# Replacements in a minibinder against a DUF6916 domain-containing protein

The target was a DUF6916 domain-containing protein from Gammaproteobacteria.

Target sequence: MSKGASVVKLTSSLFEDLIGQDVEVFTADGKHKLNELQVDAIDECKLNSNEFEGFSVTLTAKSNFPLTDDTYTLKHQKLGEMPLFLSAYEKDKYQIIISIKKEA

Starting binder sequence: GGVKIKVKRISEDEIRALVEFESGETFDAYFMFYPNGKVNTFARIDQNLLAFNKLFKENYEEILEILLKIREEYLKEKAQ

In silico complex, binder last:
Amino acid sequence: MSKGASVVKLTSSLFEDLIGQDVEVFTADGKHKLNELQVDAIDECKLNSNEFEGFSVTLTAKSNFPLTDDTYTLKHQKLGEMPLFLSAYEKDKYQIIISIKKEA
Amino acid sequence: GGVKIKVKRISEDEIRALVEFESGETFDAYFMFYPNGKVNTFARIDQNLLAFNKLFKENYEEILEILLKIREEYLKEKAQ
Repeated sequence: MSKGASVVKLTSSLFEDLIGQDVEVFTADGKHKLNELQVDAIDECKLNSNEFEGFSVTLTAKSNFPLTDDTYTLKHQKLGEMPLFLSAYEKDKYQIIISIKKEA
Repeated sequence: GGVKIKVKRISEDEIRALVEFESGETFDAYFMFYPNGKVNTFARIDQNLLAFNKLFKENYEEILEILLKIREEYLKEKAQ
């Protein structure tokens, strides 16, 4: 877990600010850069409630280097270094799901 | 198997569930089905995400089998 993860609030608005921007994708240990993904869209999950927010982030690869479904460390100035599970759903298209506890 | 899944909420292509692994570790996870039959997932951010992601990968086929049965039963009931 990165040093800054506890202070970075992973909200849908954070990722909405990243639409059109590139996030760097590193191996889970953060040592080797593998690709860059452009943030395309954020969608609300159907099962959201007053206690939890789930949303998905859709991203498009900047290079042809394929990423298998796995944990990678994503890096961006606003995100810091964040280990997240990335899933390929189409050629060069990836999705991250984020689930958070809503403030009461 | 050794994985137990207790559904908390469900829709046609999304499941939120408590997942207990053979180790006893328990996670509150979202699951999303893609049209191609794959499942994507994320445990609640305040849990040990690295542990969950590793256990999910290690148990993927068992988890997928359980979730497909749950989804199939839901879809049958909804069609009534």

Nothing here was measured: all structures and binding effects were predicted by computation.

## Candidate 1: F42R

F42R, applied to the starting binder, yielded a far looser binder in the prediction. On the binder's fourth strand, Phe42 had rested against target Leu84, Ile97, Ile98 and Ser99. With arginine, no reliable bound structure emerged. This largely hydrophobic patch probably could not accommodate a buried charge.

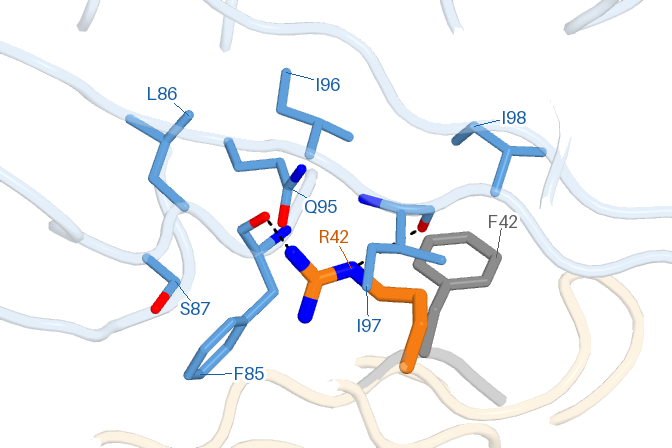
F42R near target Phe85, Ile97 and Ile98, with the old side chain gray, the new one orange and target residues blue. Throughout, dashed lines are the polar contacts of just the one model drawn; a bond that most other predictions lack is treated as absent in the text.

## Candidate 2: I45M

I45M made the binder bind better in the model. In a binder loop, Met45 kept isoleucine's contact with target Leu10 and its backbone-to-backbone hydrogen bond with Ser99, but gave up Ile100. Elsewhere, binder Met32 reached target Cys45. An unbranched, flexible hydrophobic side chain may have fitted more easily here. This candidate became the parent sequence.

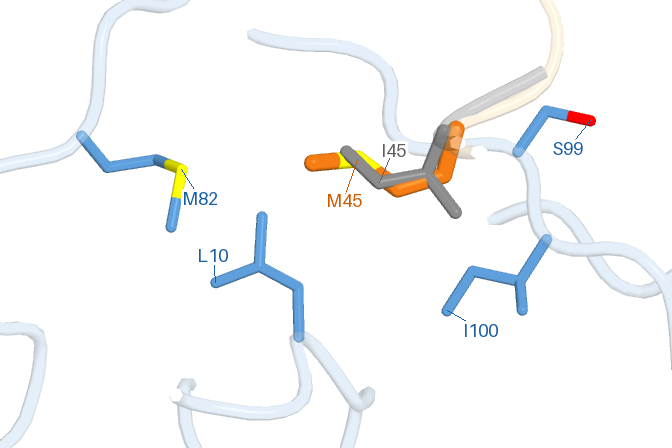
I45M beside target Leu10, Met82, Ser99 and Ile100.

## Candidate 3: Y30L

Computationally, the binder carrying Y30L bound much less favorably than the parent sequence. Tyr30, on the binder's third strand, had touched target Cys45 and Leu47 and hydrogen-bonded to the backbone of Lys46 and Leu47. Leucine touched target Cys45 and Ile97 but had no hydroxyl for those bonds, a loss that may have mattered in this sequence background.

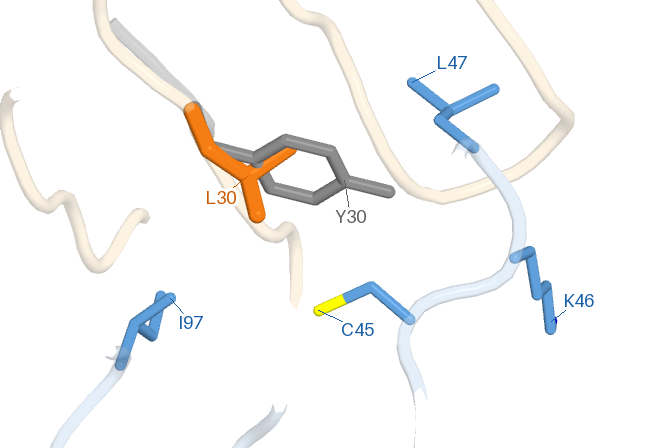
Y30L with target Cys45, Lys46, Leu47 and Ile97.

## Candidate 4: Y34L

Swapping in Y34L left the design a stronger predicted binder. Also on the third strand, binder Leu34 stayed against target Tyr89 and Gln95, although tyrosine's hydrogen bonds to Ser87 and Gln95 disappeared. Binder Pro35 and Asn36 now met target Tyr89, and Asn36 hydrogen-bonded to the backbone of target Ala88. The smaller side chain perhaps let the adjoining loop settle closer. The parent sequence now carried Y34L/I45M.

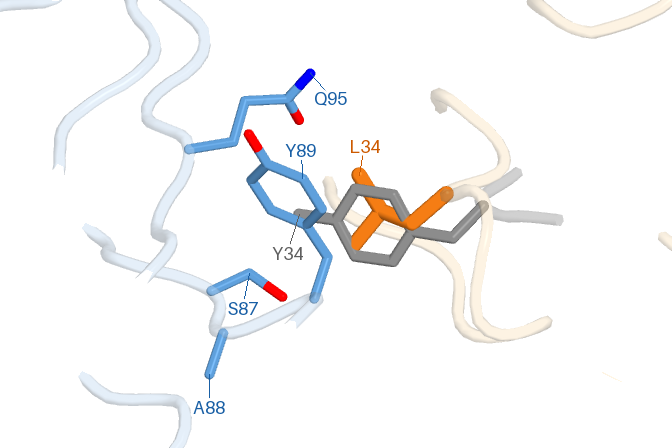
Y34L among target Ser87, Ala88, Tyr89 and Gln95.

## Candidate 5: E14D

The model suggested that E14D left affinity about where it was. On the binder's second strand, Asp14 still lay against target Lys46 and Leu47, but lacked glutamate's hydrogen bond to the Lys46 backbone. That bond seemed dispensable when the negative charge remained. The parent sequence kept glutamate.

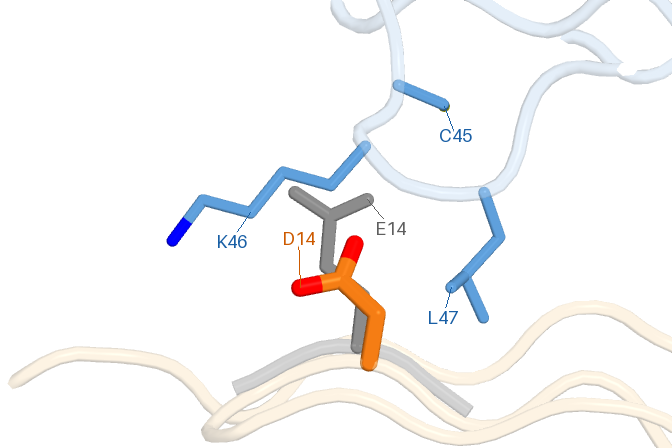
E14D next to target Cys45, Lys46 and Leu47.

## Candidate 6: I10Y

I10Y, applied to the parent sequence, yielded a looser predicted binder. On the binder's first strand, both isoleucine and tyrosine only grazed target Leu47, so direct contacts did not explain the result. The cost may have been indirect, since binder Tyr30 lost its contact with target Phe52 and its hydrogen bond to the Lys46 backbone.

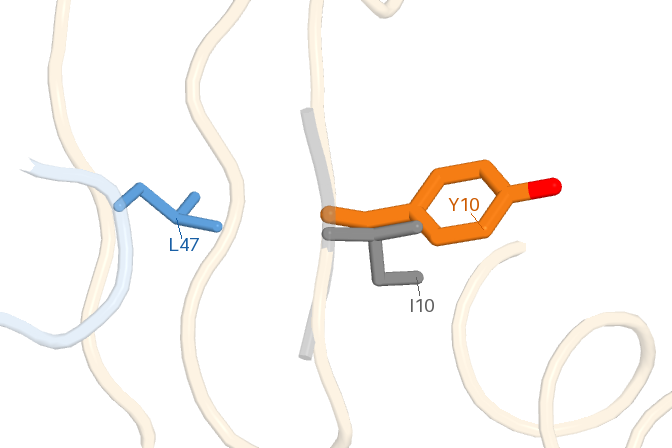
I10Y near target Leu47.

## Candidate 7: E14M

E14M made the binder bind far worse, according to the computation. Binder Glu14 had engaged target Lys46 and Leu47, whereas the methionine variant could not be placed on the target with confidence. Since aspartate had been tolerated, an acidic group near this lysine-bearing loop probably mattered more than side-chain length.

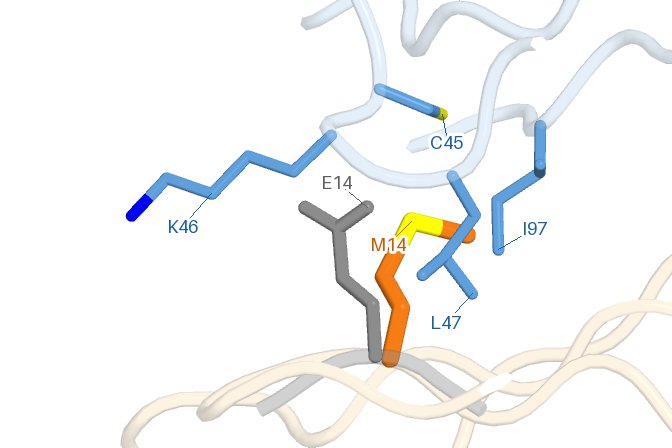
E14M with target Cys45, Lys46, Leu47 and Ile97.

## Candidate 8: Y30L on the Y34L/I45M parent

Computationally, the binder carrying Y30L now bound more favorably than the parent sequence. Binder Leu30 again gave up the hydrogen bonds to the backbone of target Lys46 and Leu47, but it kept Cys45 and Phe52 and added Ile97 and Ser99, a mostly nonpolar setting suited to leucine.

The same replacement had fared very poorly in candidate 3, which differed only in having Tyr34 in the binder. Its effect therefore depended on position 34, perhaps because Leu34 changed how the strand sat on the target. The parent sequence became Y30L/Y34L/I45M.

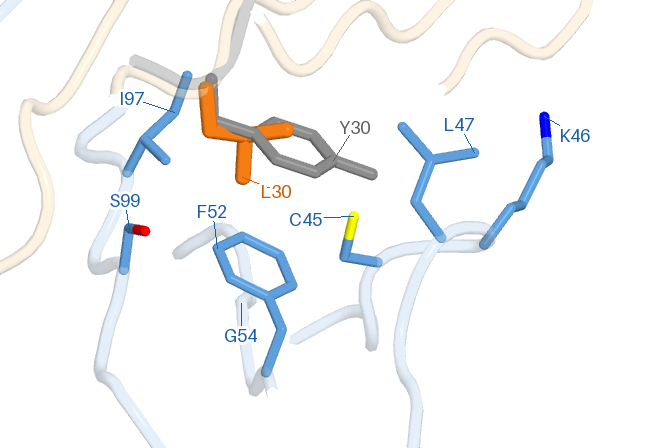
Y30L among target Cys45, Leu47, Phe52, Ile97 and Ser99.

## Candidate 9: M45W

Swapping in M45W left the design a weaker binder in the model. Binder Trp45 retained the contact with target Leu10 and the backbone bond to Ser99, and also reached Met82 and Ile100. These added contacts did not account for the decline, though the bulky, rigid ring may have strained the loop.

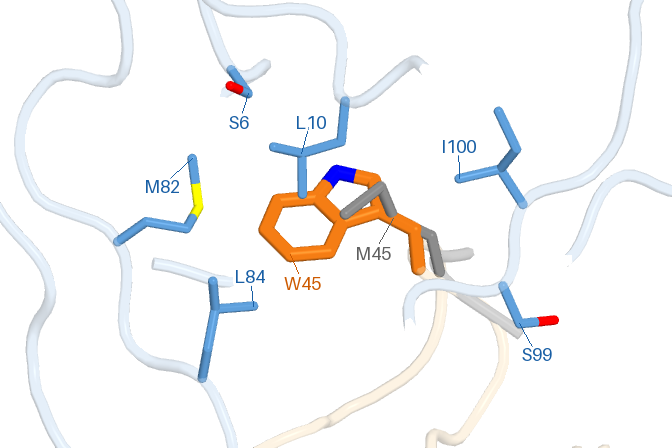
M45W beside target Leu10, Met82, Ser99 and Ile100.

## Candidate 10: L34M

The model suggested that L34M left affinity lower than before. Binder Met34 kept target Tyr89 and Gln95 and extended to Ser87, as tyrosine once had. Meanwhile, binder Asp13 lost its salt bridge with target Lys46. Leucine had now outranked both longer side chains, suggesting that this site preferred a compact one.

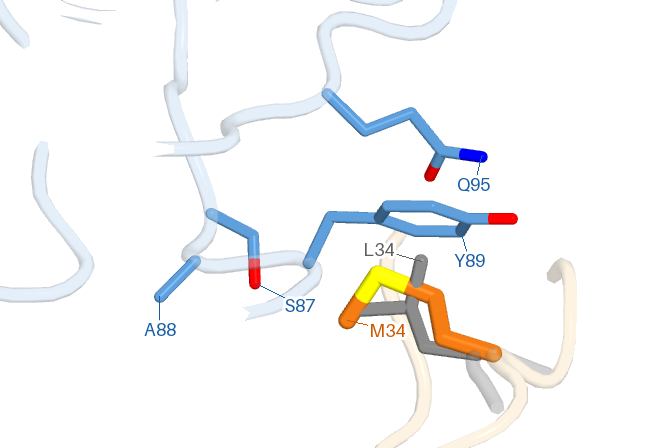
L34M among target Ser87, Ala88, Tyr89 and Gln95.

## Candidate 11: M45R

Applied to the parent sequence, M45R yielded a far looser modelled binder. Binder Arg45 held no lasting contact with the target, losing both methionine's packing against Leu10 and its backbone bond to Ser99. The charged group probably favored water over this nonpolar site and drew the loop away.

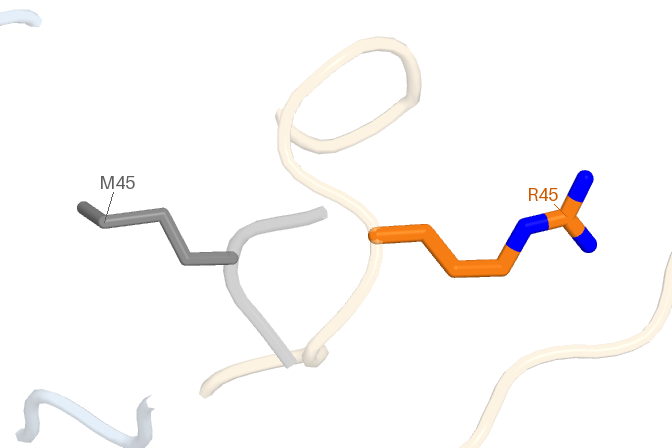
M45R, with the old binder laid onto the new pose and no target residue near enough to draw.

## Candidate 12: F42L

F42L made the binder bind worse in the prediction. Binder Leu42 still touched target Leu84, Ile97 and Ile98, but neither it nor binder Leu30 reached target Ser99 any longer. Hydrophobic character alone was apparently not enough: leucine may have filled the site less well than the ring while offering nothing in exchange.

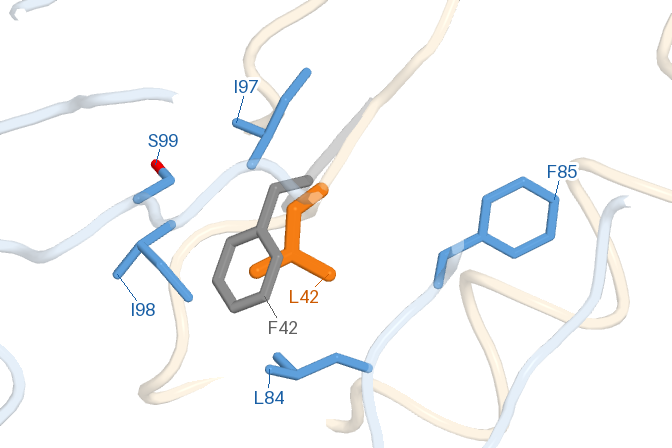
F42L with target Leu84, Ile97, Ile98 and Ser99.

## Candidate 13: R9T

Computationally, the binder carrying R9T bound comparably to the parent sequence. On the binder's first strand, Thr9 remained against target Leu47 without arginine's hydrogen bond to that residue's backbone. Neither the bond nor the positive charge appeared essential. The replacement was not carried forward.

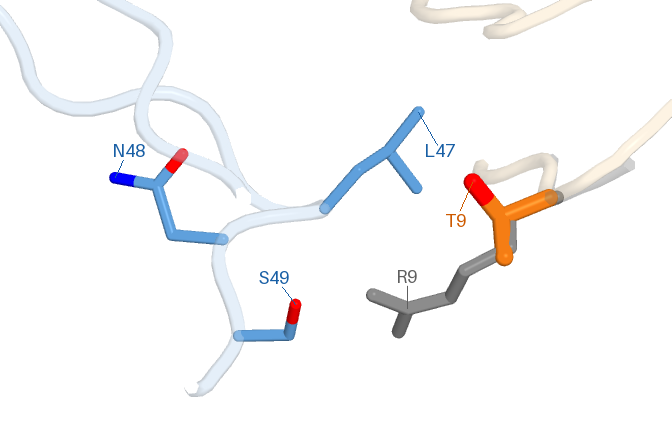
R9T near target Leu47, Asn48 and Ser49.

## Candidate 14: A43L

Swapping in A43L left the design a far weaker predicted binder. Ala43, on the binder's fourth strand, had only brushed target Ser99, and leucine gave no trustworthy complex to inspect. Possibly there was no room for a larger side chain, either against the target or within the binder's own fold.

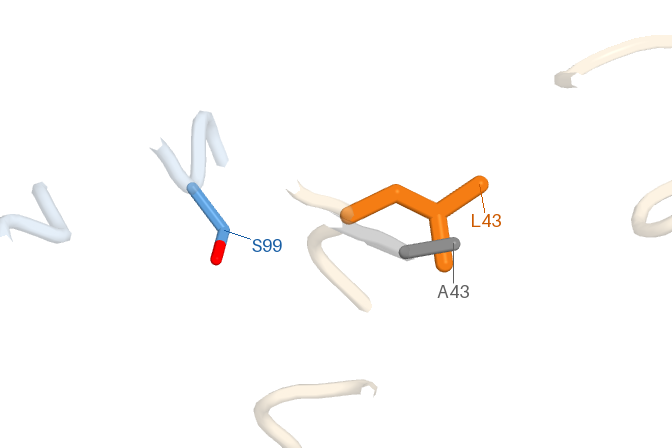
A43L near target Ser99, with the variant laid onto the earlier design's pose.

## Candidate 15: F42G

The model suggested that F42G left affinity higher than before. Binder Gly42 surrendered the ring's packing against target Leu84, Ile97, Ile98 and Ser99, and instead hydrogen-bonded to Ser99 through its own backbone. Having no side chain may have let the strand approach more closely, an option that neither leucine nor arginine offered. F42G joined the parent sequence.

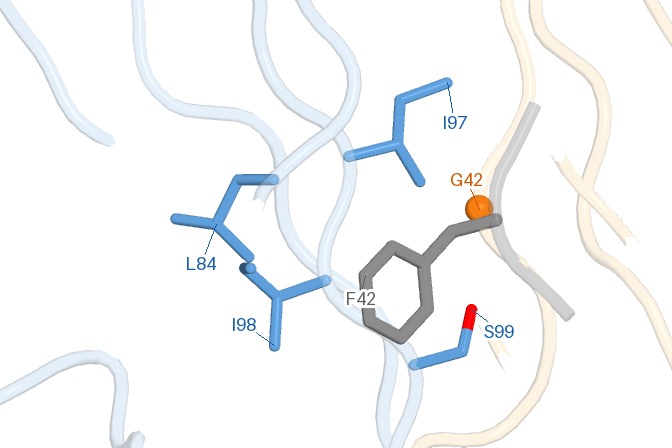
F42G beside target Leu84, Ile97, Ile98 and Ser99.

## Candidate 16: R16Y

R16Y yielded a binder predicted to be about equivalent to the parent sequence. On the binder's second strand, Tyr16 preserved arginine's contact with target Phe52 but lost the salt bridge to Glu51. Either that bridge contributed little or aromatic packing made up for it. Arginine was retained.

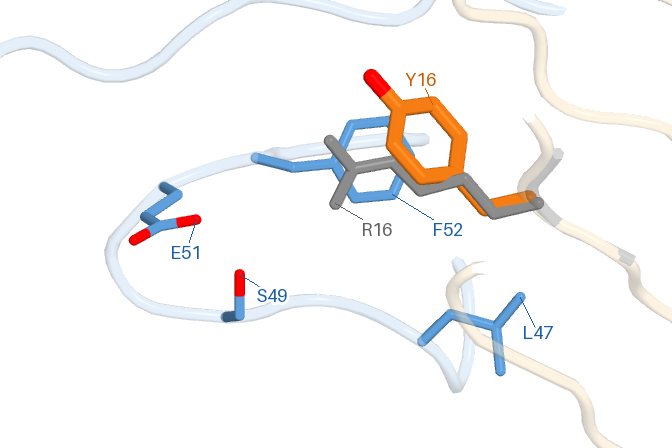
R16Y with target Leu47, Ser49, Glu51 and Phe52.

## The final design: Y30L/Y34L/F42G/I45M

Candidate 15 was the best overall. It was predicted to bind far better than the starting design, and its interface was modelled with confidence.

Final binder sequence: GGVKIKVKRISEDEIRALVEFESGETFDALFMFLPNGKVNTGARMDQNLLAFNKLFKENYEEILEILLKIREEYLKEKAQ

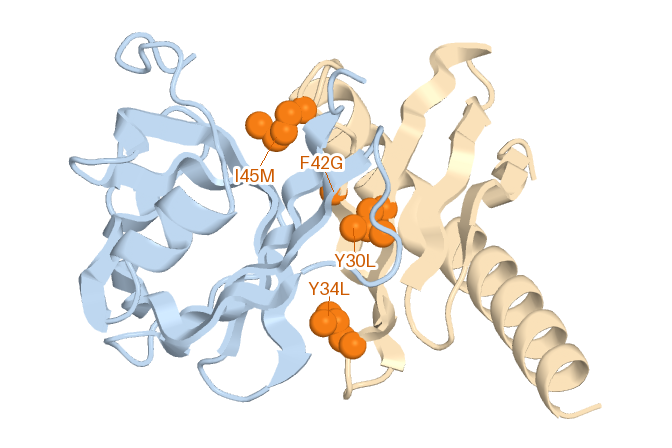
The final complex, with the target pale blue, the binder pale orange and the side chains that differ from the start as orange spheres.

## What this target wanted from a binder

Along target residues 97–99, the predictions favored backbone hydrogen bonds to Ser99 from binder Gly42 and Met45, with a small alanine kept at 43. Position 45 did best with a flexible hydrophobic side chain against target Leu10. Leucine was preferred at binder position 34, against target Tyr89 and Gln95. With Leu34 present, it was also preferred at 30, against target Cys45, Phe52 and Ile97.

Beside target Lys46 and Leu47, the predictions favored an acidic residue at binder position 14, while positions 9 and 16 tolerated the replacements tried. Binder Lys38 and Lys57 paired with target Asp69 and Asp70, binder Asn40 bonded to target Gln95, and the binder's helix covered target Phe85, although these positions were never varied.

The predictions argued most strongly against arginine at binder positions 42 or 45, methionine at 14, leucine at 43, and Leu30 alongside Tyr34. They also disfavored Tyr10, Met34, Leu42 and Trp45 in the binder. Close fit appeared to count for more than added bulk.